Reading a nanobody interface, side chain by side chain

A glutamate sits on an exposed strand of a fungal protein with a flavin reductase-like domain, a negative charge with hydrophobic side chains close by. This protein is our target, and the binder is a nanobody. Every structure and binding effect here is inferred by computation, not observed in an experiment.

The target sequence: MHHQISPAILYWGTPVVLITSENEDGTSNIAPMSSAWWLGDRSMIGLGSSAQTTKNIIRTQQCVLNLPSEDMTAHVNSLARTTGANPVNAWKESAGYRFVKDKFAHAKLTPQPSDLVSPSRIQECPVHMEAELTEATGLMKDSPSEKGTIFAMELKILRVHVEDELRLGGYANRIDSEKWQPLIMCFSEFYGMGKTKLVPSRLSEIDEEAYRSRPPKAPATQIATDNEEKYVLISEKHGGSRELV

The starting nanobody: QVQLVETGGGLVQPGGSLRLSCTASGFTFKHKRMNWVRQAPGKGLEWLSLIKSIGGDTSYADSVKGRFTISRDNAKNTLYLQMNSLQPDDTAVYFCARQNLIKIDPTDPPFDHWGQGTQVTVSS

Numbering runs sequentially along each chain, not by an antibody scheme. The glutamate is target E132, and it starts out in salt bridges with binder R33 in CDR1 and K52 in CDR2. In CDR3, binder L101 and K103 hydrogen-bond to the target backbone. Each mutant is built on the best design so far, the template, and compared with it.

What does I54W+I104D do? The mutant comes out far behind in the prediction, with no reliable pose. In the template, CDR2's I54 rests against target Q62, E132 and L158, while CDR3's I104 touches target K147 and F151. Tryptophan may crowd the first spot and aspartate may suit the second poorly, but their effects can't be separated.

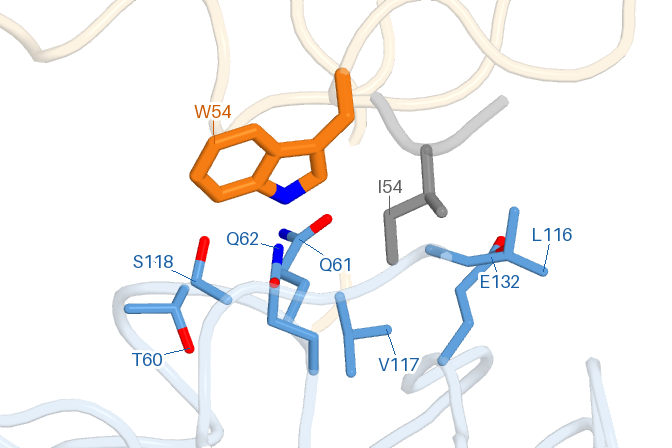
I54W laid onto the template's pose near target Q62, L116 and E132, with the old side chain gray, the new one orange and target residues blue. These views use one predicted model apiece and draw its polar contacts as dashes; a bond that most other predictions lack is treated as absent in the text.

How about I102R+D105I, both in CDR3? Predicted binding is much weaker, and the model cannot place the nanobody with confidence. Binder I102 ordinarily lies against target I58 and F151, and D105 pairs with target K147. Putting a charge on a greasy patch while removing a salt bridge plausibly costs on both counts.

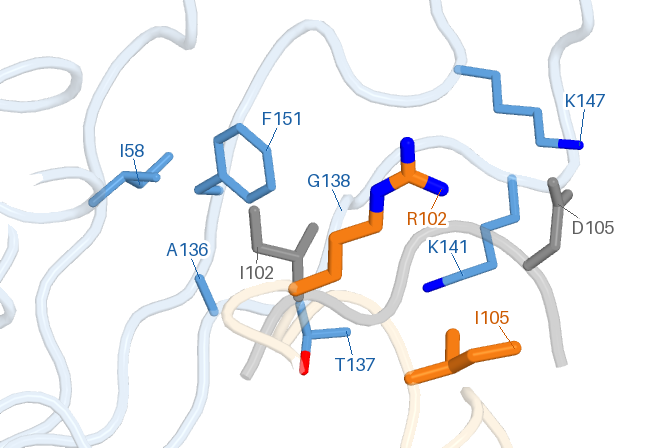
I102R+D105I laid onto the template's pose, with target I58, K147 and F151.

Where does R33P+I54V land? Far behind in the prediction, without a dependable pose. Proline can make neither arginine's salt bridge to target E132 nor its hydrogen bond to the L133 backbone, and it may distort CDR1. Valine also shortens a packing side chain, though this pair alone can't apportion the loss.

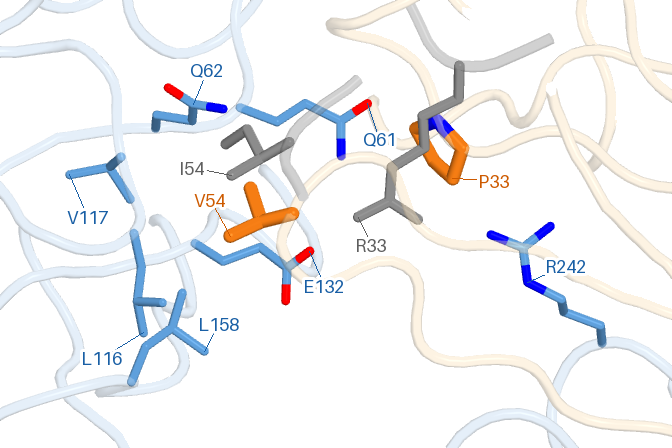
R33P+I54V beside target Q62, E132 and L158.

What happens with H31L+G55I, in CDR1 and CDR2? The modelled interaction gets weaker, and no convincing pose emerges. In the template, H31 leans on target T60 and binder G55 has no steady partner. Those contacts don't reveal which edit is responsible.

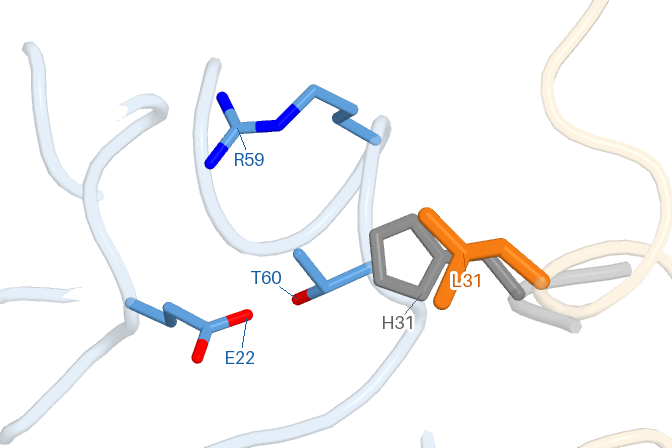
H31L with target E22, R59 and T60.

And G55E+S59D, both in CDR2? The prediction is about level, so the template stays. In a shifted pose, binder E55 reaches target L116 and forms a salt bridge with K217, while binder D59, like the serine before it, finds no lasting contact. The cost of taking water away from the charged groups may offset the new pairing.

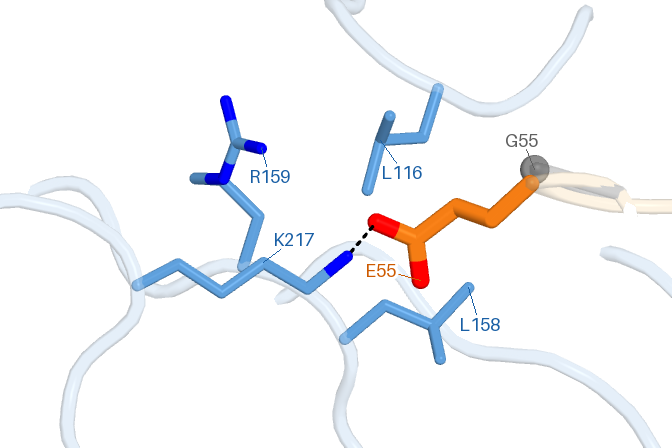
G55E with target L116, L158 and K217.

What comes of D57Y+I104E? By the model, this mutant is much less likely to bind, and its placement is uncertain. CDR2's D57 has no regular partner to lose, whereas binder I104 sits against target K147 and F151. Both mutants with an acid at 104 fare badly, suggesting that hydrophobic contact matters more there than the nearby positive charge, though each carries a second edit.

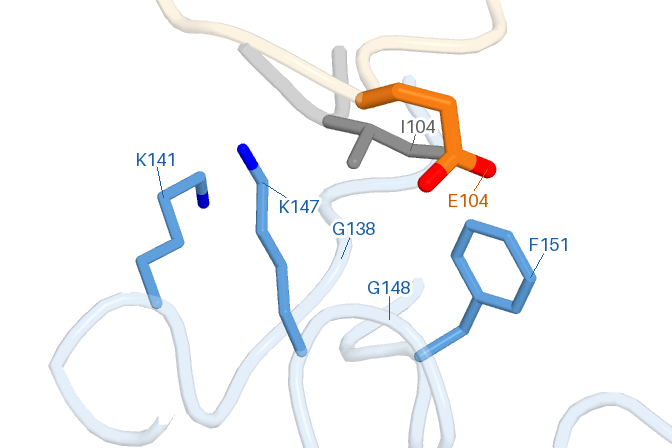
I104E laid onto the template's pose, with target K141, K147 and F151.

What does R33W do? This mutant is predicted to bind more tightly and becomes the template. Arginine's salt bridge to target E132 and hydrogen bond to L133 give way to a tryptophan ring lying against E132 and T134. The pose moves, and binder H31 gains a backbone hydrogen bond to target Q61. Covering this strand with a broad ring seems to be worth more than matching its charge.

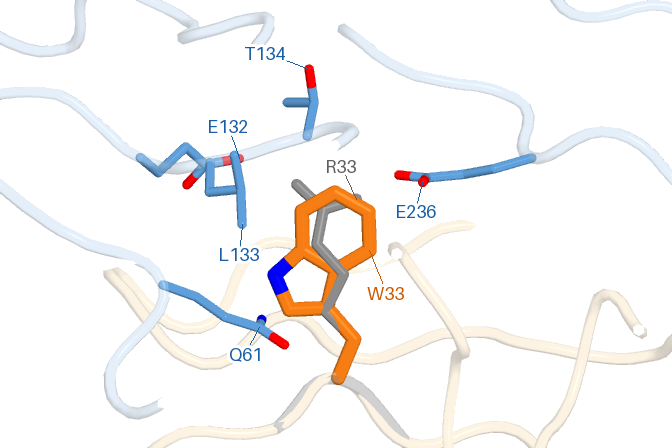
R33W near target E132, L133 and T134, with the old binder laid onto the new pose.

How does I102V+K103F fare in CDR3? It comes out ahead in the prediction, and both edits carry forward. The pose shifts but the partners stay: binder V102 meets target I58 and F151, and binder F103 keeps the contact with target E135 and the backbone hydrogen bonds to A136 and G138. Valine may fit more neatly, or phenylalanine may offer a better packing surface. Neither edit can take the credit alone.

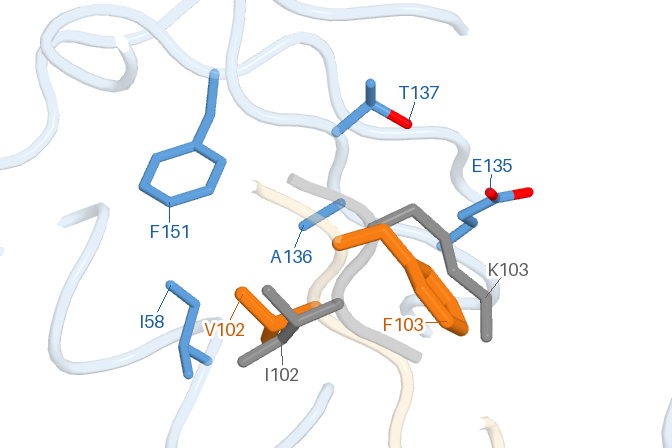
I102V+K103F with target I58, E135, A136 and F151.

What about G55L? The modelled interaction gets stronger, and leucine joins the template. Where glycine had no side chain to offer, L55 now rests on target L116, and in the adjusted pose binder I54 also reaches target V117. CDR2 appears to gain by covering more of this hydrophobic loop.

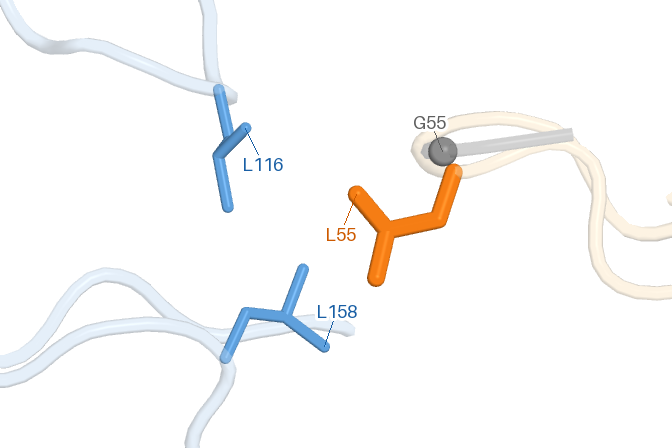
G55L beside target L116 and L158.

How does I54V do on its own? The prediction is essentially unchanged, and the template keeps isoleucine. Valine holds on to target Q62, L116, E132 and L158 but gives up V117, and as the pose moves, binder K52 loses its salt bridge to E132. Those losses seem tolerable, which points to proline as the likelier problem in R33P+I54V, although that mutant had a different template.

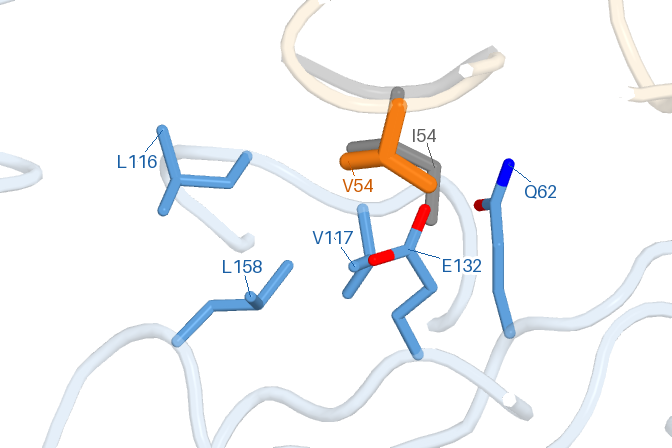
I54V among target Q62, L116, V117, E132 and L158, with the old binder laid onto the new pose.

Where does W33Y land? It is predicted to bind more weakly, so tryptophan stays. In the current template, W33 hydrogen-bonds to target E132 as well as lying against E132 and T134. Tyrosine, in a shifted pose, keeps both E132 interactions and adds a hydrogen bond to the L133 backbone, but leaves T134. Arginine also reached L133 and missed T134, so the wider coverage may be what sets tryptophan apart.

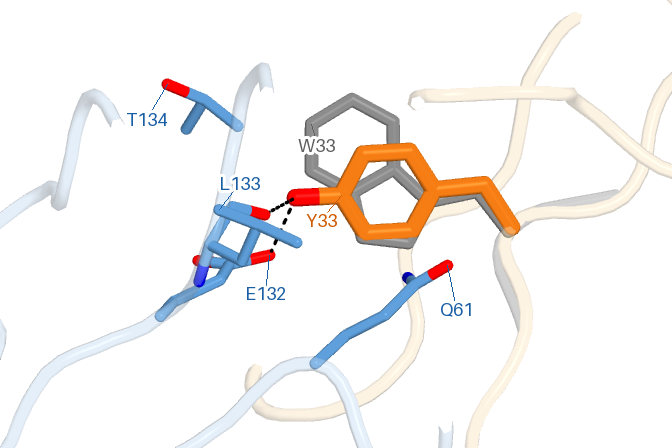
W33Y with target E132, L133 and T134.

What happens with L55F? The mutant comes out behind in the prediction. Phenylalanine touches target L158 in addition to leucine's partner L116, but binder I54 loses target V117, and binder K52 its salt bridge to E132. Since I54V absorbs the same losses, they don't fully explain the result. Perhaps the rigid ring simply fits less comfortably here.

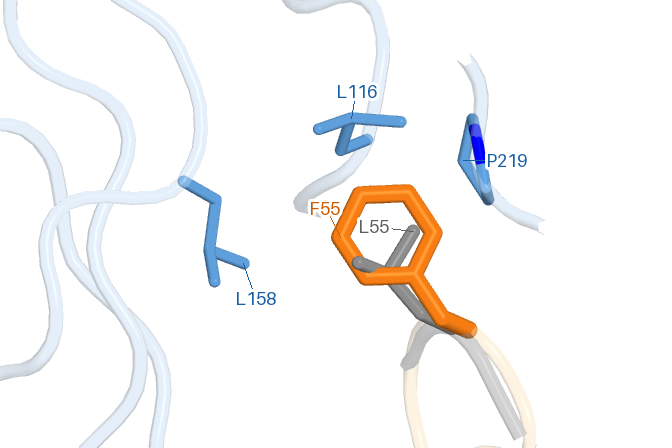
L55F near target L116, L158 and P219, with the old binder laid onto the new pose.

And I54V+V102L? The model makes this pair less likely to bind. Binder L102 adds target A136 to valine's partners I58 and F151, and binder P106 picks up target K141, while the V117 contact and the K52 salt bridge disappear again. Because I54V alone is about neutral, the longer side chain at 102 is the likelier cause, by itself or in combination.

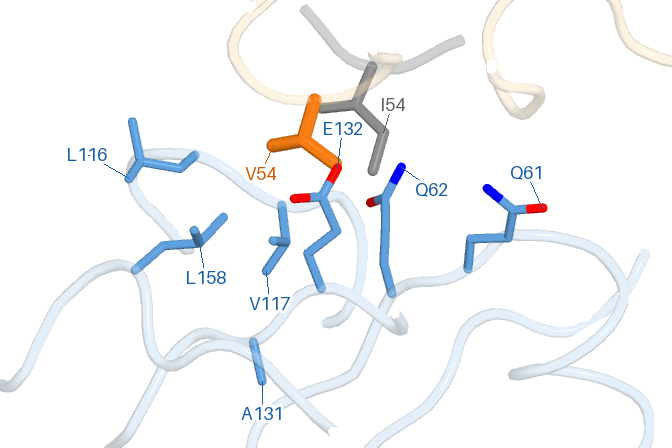
The I54V edit of this pair, with target Q62, L116, V117, E132 and L158.

What does P110K do in CDR3? Predicted binding stays about the same, as does the template. Proline only grazes target E243, and lysine, in a shifted pose, just brushes target H238. This position seems too peripheral for the swap to matter.

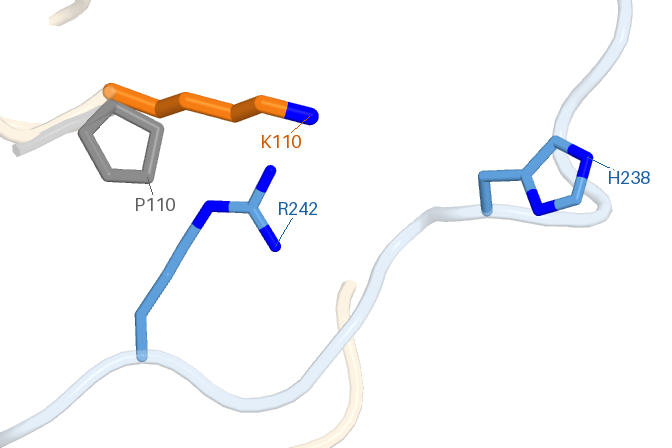
P110K near target H238 and R242, with the old binder laid onto the new pose.

How does V102W fare? The modelled interaction gets far weaker, and no trustworthy pose remains. Valine tucks against target I58 and F151, and tryptophan is probably too bulky for that space, in keeping with the setback for the mutant carrying leucine there.

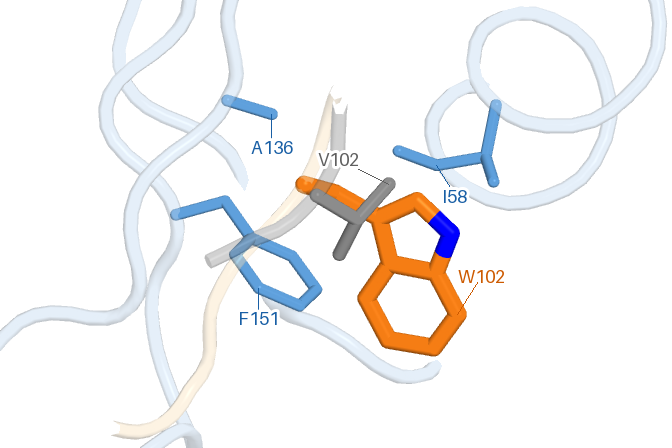
V102W with target I58, A136 and F151.

The best design overall is R33W+G55L+I102V+K103F. It comes out far ahead of the starting nanobody in the prediction, with a confidently modelled interface.

Its sequence: QVQLVETGGGLVQPGGSLRLSCTASGFTFKHKWMNWVRQAPGKGLEWLSLIKSILGDTSYADSVKGRFTISRDNAKNTLYLQMNSLQPDDTAVYFCARQNLVFIDPTDPPFDHWGQGTQVTVSS

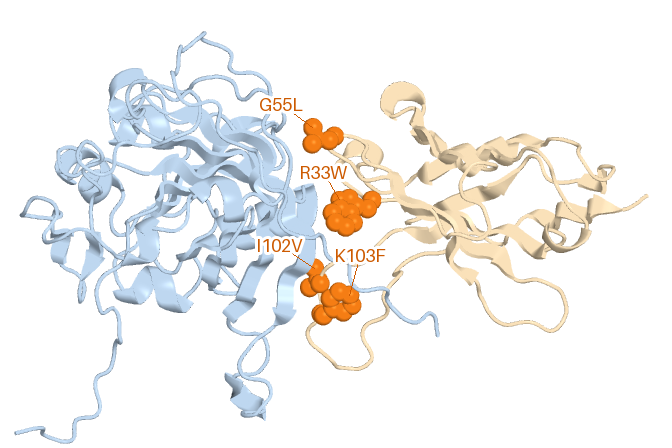
The whole final complex, with the target pale blue, the binder pale orange and the side chains that differ from the start as orange spheres.

So what does this target want from a binder? The predictions favor a broad aromatic ring at binder position 33, tryptophan over tyrosine or arginine, to cover target E132 and T134. They favor aliphatic side chains around target L116 and L158: isoleucine or valine at binder 54, and leucine at 55. In CDR3, the preferred design holds target A136 and G138 through the backbone of binder L101 and F103, sets a compact V102 against target I58 and F151, keeps a hydrophobic I104 on F151, and pairs binder D105 with target K147.

The predictions disfavor tryptophan at 102 and phenylalanine at 55. With less certainty, because these edits come in pairs, they also argue against proline at 33, tryptophan at 54, leucine or arginine at 102, and acids at 104. Across this site, the model tends to prefer hydrophobic side chains of well-matched size to added charges.